# Fitting a nanobody loop to a RelE family toxin

How do you grip a surface where greasy side chains lie among charged ones, without burying a charge that has no partner? That is the problem on this type II toxin-antitoxin system RelE family toxin from Ferroplasma acidiphilum, where a strand runs beside helices rich in acids and bases. All structures and changes in binding here come from computation, not experiment.

Target: MTFEIVLTNEAENFIKKCDKDIRNRILKSIRRLEDDPEIEKPLTSILTGLWSLRIVDYRAIYQIKNNKLTVVVIKIGHRKNVY

Starting nanobody: EVQLQASGGGLVQAGGSLRLSCAASGRTSSIYIMAWFRQAPGKEREFVTAINWRDGSTSYTDSVKGRFTISRDNAKNTVYLEMNSLKPEDTAVYYCATKGRRLVTPGGHDFFYDYWGQGTQVTVSS

The predicted pose of the binder on its target:
Amino acid sequence: MTFEIVLTNEAENFIKKCDKDIRNRILKSIRRLEDDPEIEKPLTSILTGLWSLRIVDYRAIYQIKNNKLTVVVIKIGHRKNVY
Amino acid sequence: EVQLQASGGGLVQAGGSLRLSCAASGRTSSIYIMAWFRQAPGKEREFVTAINWRDGSTSYTDSVKGRFTISRDNAKNTVYLEMNSLKPEDTAVYYCATKGRRLVTPGGHDFFYDYWGQGTQVTVSS
Repeated sequence: MTFEIVLTNEAENFIKKCDKDIRNRILKSIRRLEDDPEIEKPLTSILTGLWSLRIVDYRAIYQIKNNKLTVVVIKIGHRKNVY
Repeated sequence: EVQLQASGGGLVQAGGSLRLSCAASGRTSSIYIMAWFRQAPGKEREFVTAINWRDGSTSYTDSVKGRFTISRDNAKNTVYLEMNSLKPEDTAVYYCATKGRRLVTPGGHDFFYDYWGQGTQVTVSS
């Protein structure tokens, strides 16, 4: 099963502002979610229903919509302040 | 897995017209959006126009609206860019690019596009 990856405007804007090397790493990591959206552990507590993809010093917060085979990447940020 | 061949560039006087073509081959069933980008010397590559392969909807950067028209021929897996009222500022290498459905983005930034053709030079003399 292959998932479609959908970026929000906020996630896209973050990627746009990154240096080329960081941007390429982020995009490569996000594409892994196409085939394995559960490669990370889900978030808990008030963030239940969301997931966090680790990308070096960055994190991508995403939601899996299994019935639509869709992953929505909601935001991307530095691991210290993305939540 | 998608190969793109852009053609149709050349030298034209200001106010003139050109038609660019971009033919796709390979795994063309995966094409979702086809787009044109351009890069002038010393500048970053910029979005020009795109067409959604399924519904035919189009988008244009502001500087070309009303002068450029993107169209498609699905039977030939080809997009065209009709460029009218050309200005010296339109001088650039023009690239076609394609994006599949797996990465859906709200913007038209080049780093989201999966496959790229070789550029074709458009030169508009004053």

Numbering is sequential along each chain, with no antibody scheme. The nanobody binds through CDR3, whose backbone pairs with the target's strand at I5 and L7. Every mutation is in the nanobody, and each round is built on and compared with the running best.

## The CDR3 flanks and CDR1

Round 1 tries R101K/D114G. R101 has no steady target contact, while D114 forms a salt bridge with target R31. Predicted affinity is lower, and no reliable pose emerges. Losing the bridge or loosening the loop with glycine could be responsible, but the mutations are not separated.

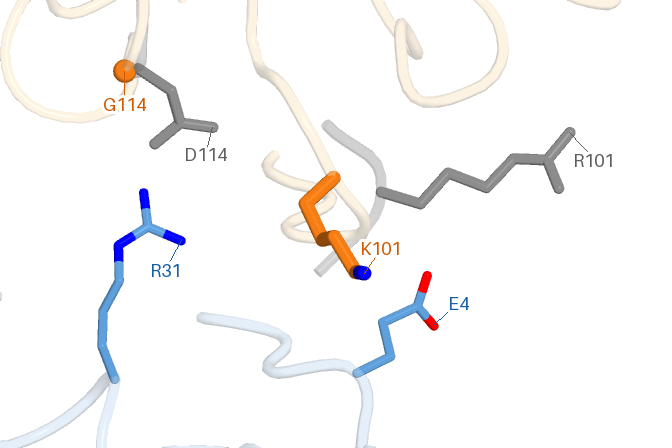
R101K/D114G overlaid on the earlier pose near target E4 and R31, with old side chains gray, new ones orange and target residues blue. Each close-up shows one of several predicted models, with close polar atoms joined by dashes; only those that persist from model to model count as bonds in the text.

In round 2, G108I/F112Y changes a glycine that grazes target E12 and a ring resting on target L7, E12 and L27. This pair also lowers predicted affinity. With the binding mode uncertain, neither mutation can be singled out.

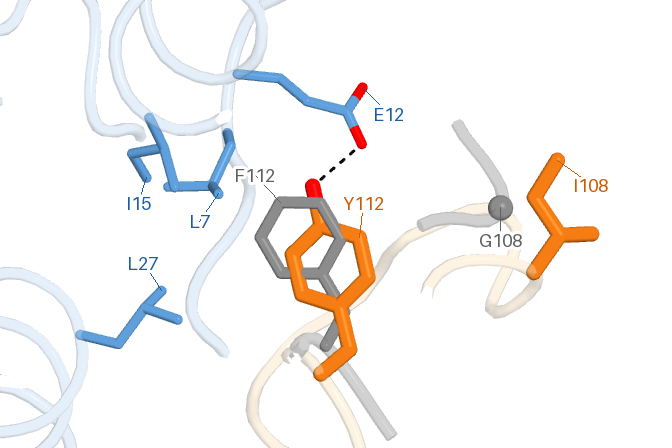
G108I/F112Y with target L7, E12, I15 and L27.

Round 3 makes I33E in CDR1, where the isoleucine has no lasting contact with the toxin. Predicted affinity is higher, and I33E joins the running best. The glutamate makes no steady contact either, so the interface does not explain the gain.

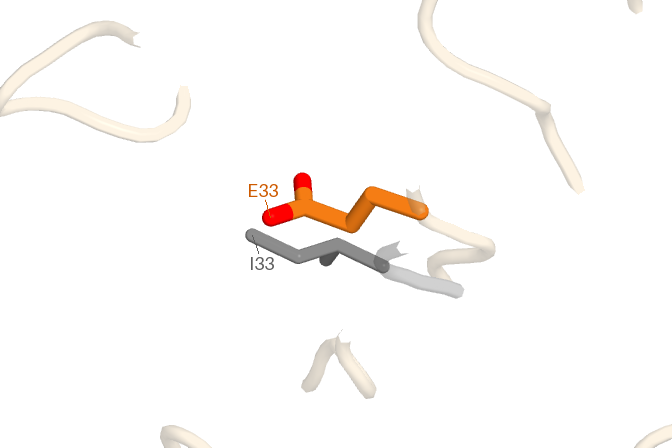
I33E, with no target residue near enough to draw.

## Along the target's strand

Round 4 combines L103F/D114N. The leucine nestles against target I5, L7 and R31, and the aspartate pairs with that same arginine. Predicted affinity is much lower, with no dependable pose. A rigid ring may fit the leucine's space poorly, though a charge is removed too.

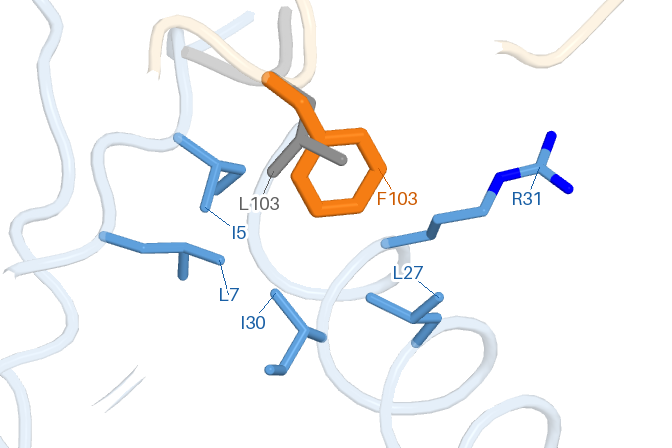
L103F with target I5, L7, L27, I30 and R31.

Round 5 probes the same leucine and its contacts with L103I alone. The result is far lower predicted affinity and no trustworthy pose. Isoleucine is just as large and greasy but branches nearer the backbone, which suggests that shape matters here.

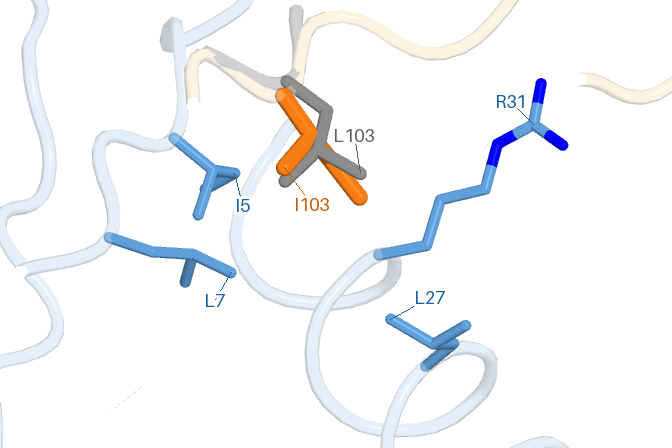
L103I with target I5, L7, L27 and R31.

For round 6, G100L/T105F replaces a glycine that brushes target R31 and a threonine lying against target L7. Predicted affinity comes out much lower, and the nanobody cannot be placed with confidence. Either added bulk could crowd the loop.

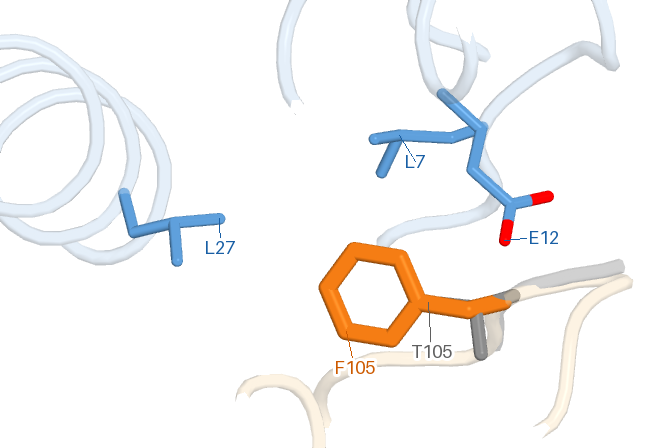
T105F with target L7, E12 and L27.

R102E/V104P is round 7. R102 touches target T2 and E34 and pairs its backbone with I5. V104 lies on target E4 and V6, with backbone hydrogen bonds to I5 and L7. Predicted affinity is far lower, without a convincing pose. Proline has no backbone NH for strand pairing, and glutamate may repel the nearby acids, so both are suspects.

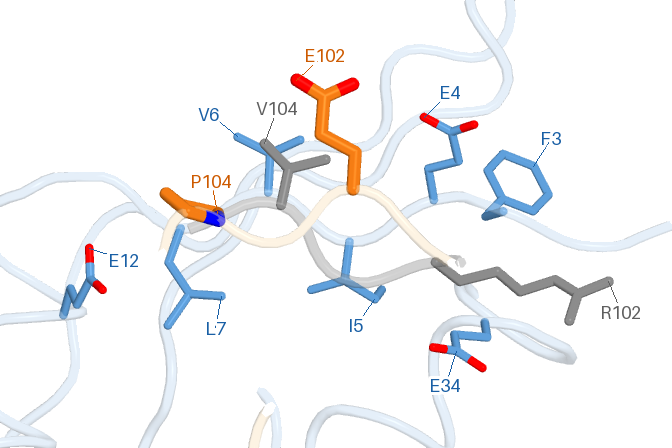
R102E/V104P with the target strand from F3 to L7, plus E12 and E34.

## CDR2 and the helix-facing side of CDR3

Round 8 introduces D55G/G108Y, in CDR2 and CDR3 respectively. Neither position steadily touches the target in the running best. Predicted affinity is much higher, and both mutations are kept. The new residues make no steady contacts either, but R101 gains a salt bridge with target E34, while R102 leaves target T2 and gains contact with E4. The benefit may be indirect, through how the loop sits, and cannot be assigned to one mutation.

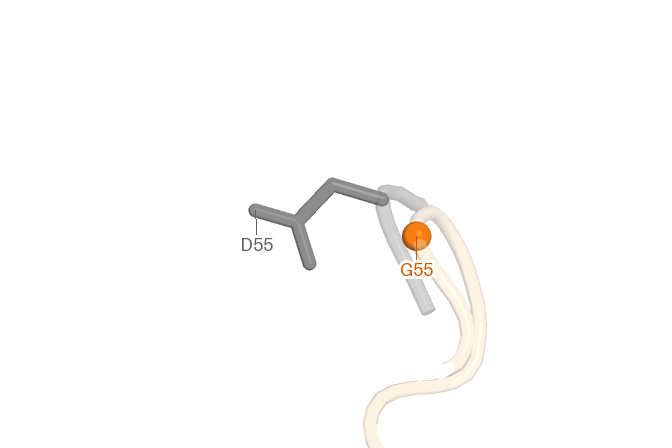
D55G, with no target residue within drawing range.

Round 9 applies F112Y/D114N to the ring on target L7, E12 and L27 and the aspartate bridging to target R31. With predicted affinity higher, this becomes the running best. Y112 retains the packing and adds a hydrogen bond to target E12, whereas N114 only skims R31. Nanobody K99 and R101 gain backbone hydrogen bonds to target R31, and R101 adds a salt bridge with target D35. R102 loses its backbone pairing with target I5, and L103 its contact with L7.

The new polar contacts plausibly outweigh those losses. Both mutations appeared earlier in losing pairs, so a failed combination need not condemn each member.

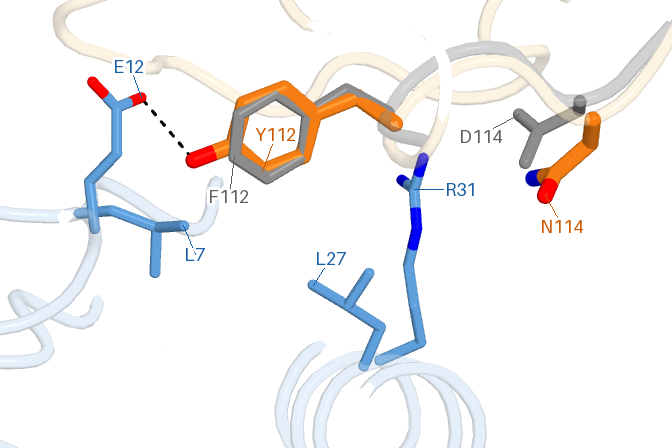
F112Y/D114N with target L7, E12, L27 and R31.

## Charged contacts and the CDR3 turn

Round 10 tests R102L, at an arginine now salt-bridged to target E4. Predicted affinity ends up much lower. The leucine settles on target I5 and L7, and Y112 gains a backbone hydrogen bond to target R31. However, K99 and R101 lose theirs, and R101's bridge to target E34 breaks. Hydrophobic contact apparently cannot replace this polar network.

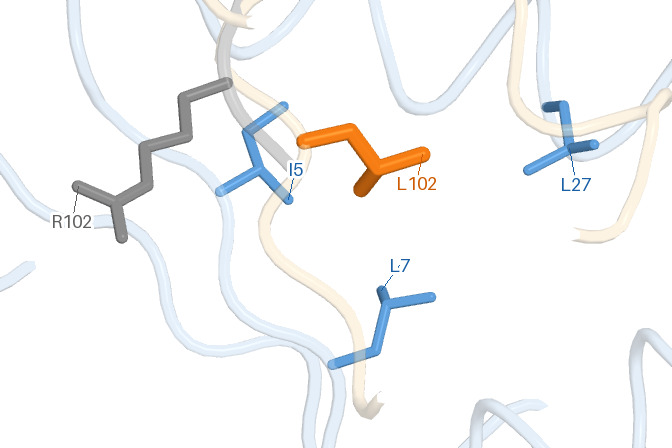
R102L with target I5, L7 and L27, the old binder overlaid on the new pose.

In round 11, P106S replaces a proline seated against target L7, T8, N9 and E12. Predicted affinity is lower. Serine hydrogen-bonds to N9 and E12, but nanobody V104 and H109 lose their packing on target E4 and E12. Proline's fit and rigidity are probably worth more than the new bonds.

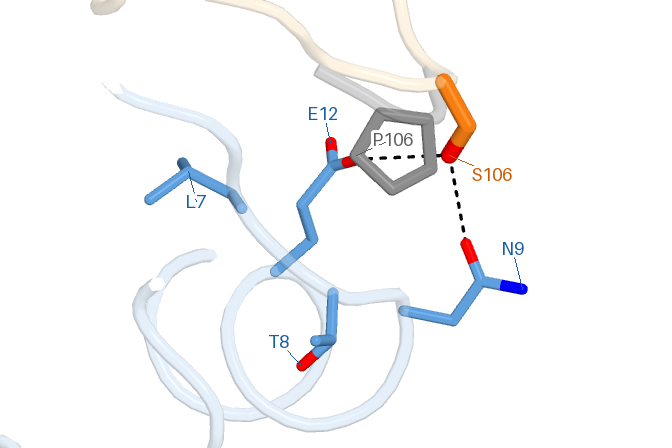
P106S with target L7, T8, N9 and E12.

Round 12 is T105Y/Y112W. Both original residues touch target L7, and Y112 also contacts L27 and hydrogen-bonds to E12. Much lower predicted affinity follows, with no reliable pose. Two larger side chains may compete for space around L7.

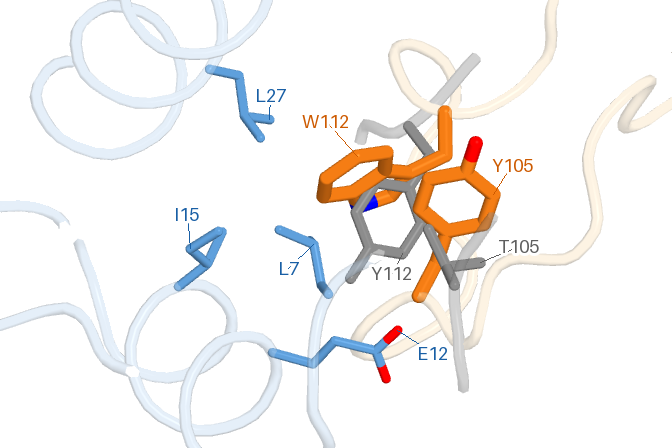
T105Y/Y112W with target L7, E12, I15 and L27.

Round 13 changes only the threonine on target L7, with T105N. Here predicted affinity is far lower. Asparagine scarcely reaches target L7 and E12. Although L103 regains L7, K99 loses its bond to target R31 and R101 lets go of target E34. Threonine's compact, branched shape may hold the loop in place, which also fits the losing pairs with aromatics here.

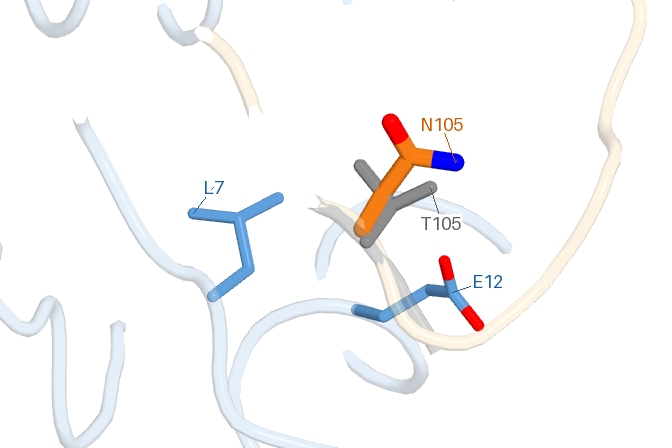
T105N with target L7 and E12.

P106L, in round 14, revisits the proline against target L7, T8, N9 and E12. It leaves predicted affinity much lower. Leucine packs only against N9, with a backbone hydrogen bond to E12. Nanobody R54 gains a bridge to target E4, but R101 loses target D35 and H109 slips off E12. As with serine, the turn seems to need proline's ring.

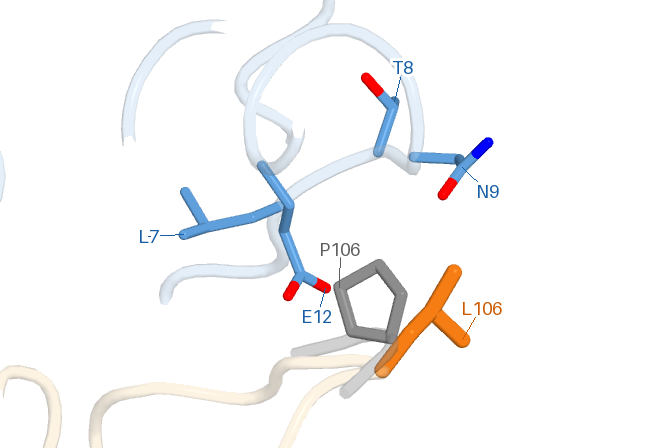
P106L with target L7, T8, N9 and E12.

## Around the target's helices

Round 15 makes F111E, where the ring lies on target I15, K16 and R23. Predicted affinity is far lower. Glutamate forms a salt bridge with R23 but abandons I15 and K16, and H109 loses contact with target E12. Despite its positive charges, this patch seems to favor a ring covering the isoleucine and the hydrocarbon stems of the basic residues.

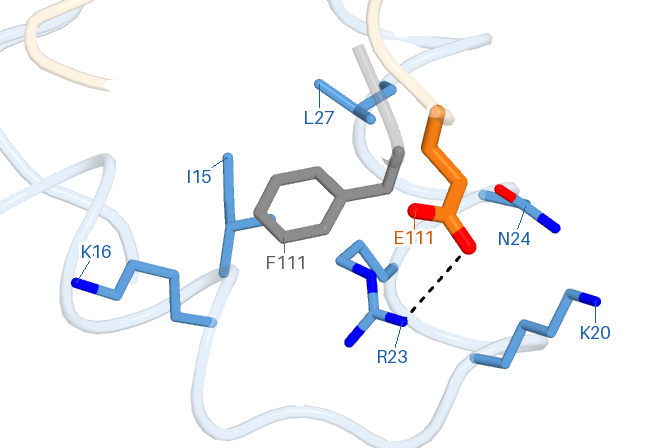
F111E with target I15, K16, K20, R23, N24 and L27.

In round 16, R101Y replaces an arginine that bridges to target E34 and D35 and makes a backbone hydrogen bond to R31. This gives much lower predicted affinity. The pose shifts, with tyrosine on target I5, L7, L27 and R31, hydrogen-bonded to L27's backbone. L103 loses target I5 and R31, while nanobody R27 picks up target D35. The ring likely displaces the leucine while giving up the arginine's charge pairing.

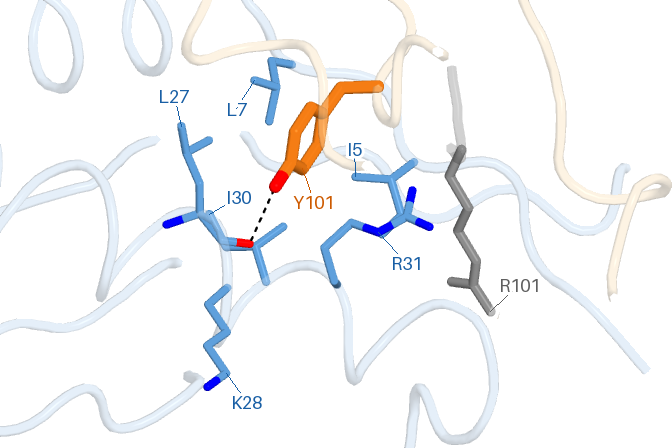
R101Y with target I5, L7, L27 and R31, the old binder overlaid on the new pose.

Round 17 pairs P106I/Y112H, changing the proline along target L7 through N9 and the tyrosine on L7 and L27, both of which also contact E12. Predicted affinity is again far lower, and the pose is unresolved. Losing proline fits the earlier pattern, though the smaller histidine may contribute.

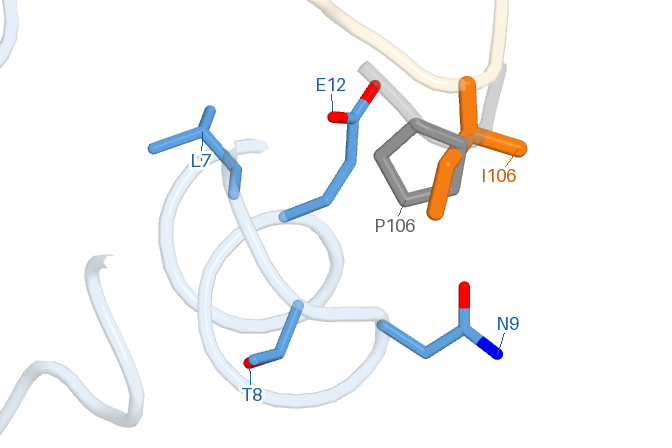
P106I with target L7, T8, N9 and E12.

## The whole interface

The best design comes from round 9 and carries I33E/D55G/G108Y/F112Y/D114N. Its predicted affinity is much higher than the starting nanobody's, and its interface is modelled with confidence.

Final nanobody: EVQLQASGGGLVQAGGSLRLSCAASGRTSSIYEMAWFRQAPGKEREFVTAINWRGGSTSYTDSVKGRFTISRDNAKNTVYLEMNSLKPEDTAVYYCATKGRRLVTPGYHDFYYNYWGQGTQVTVSS

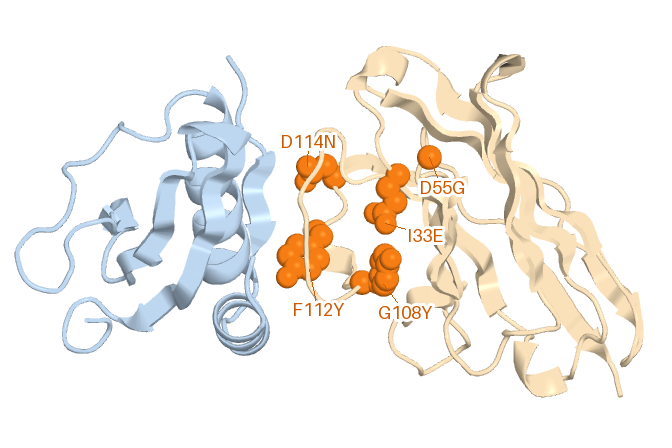
The final complex, with the target pale blue, the binder pale orange and side chains that differ from the start as orange spheres.

The predictions favor a CDR3 that pairs V104's backbone with target I5 and L7, supported by leucine at 103, threonine at 105 and proline at 106. Arginines at 101 and 102 suit the target's acids, E34/D35 and E4 respectively. The helical face favors phenylalanine at 111 over target I15, K16 and R23. Tyrosine at 112, which succeeded only alongside N114, covers target L7 and L27 while bonding to E12.

The same predictions argue against reshaping residues 103 through 106, swapping those arginines for greasy side chains, or trading the ring at 111 for a salt bridge.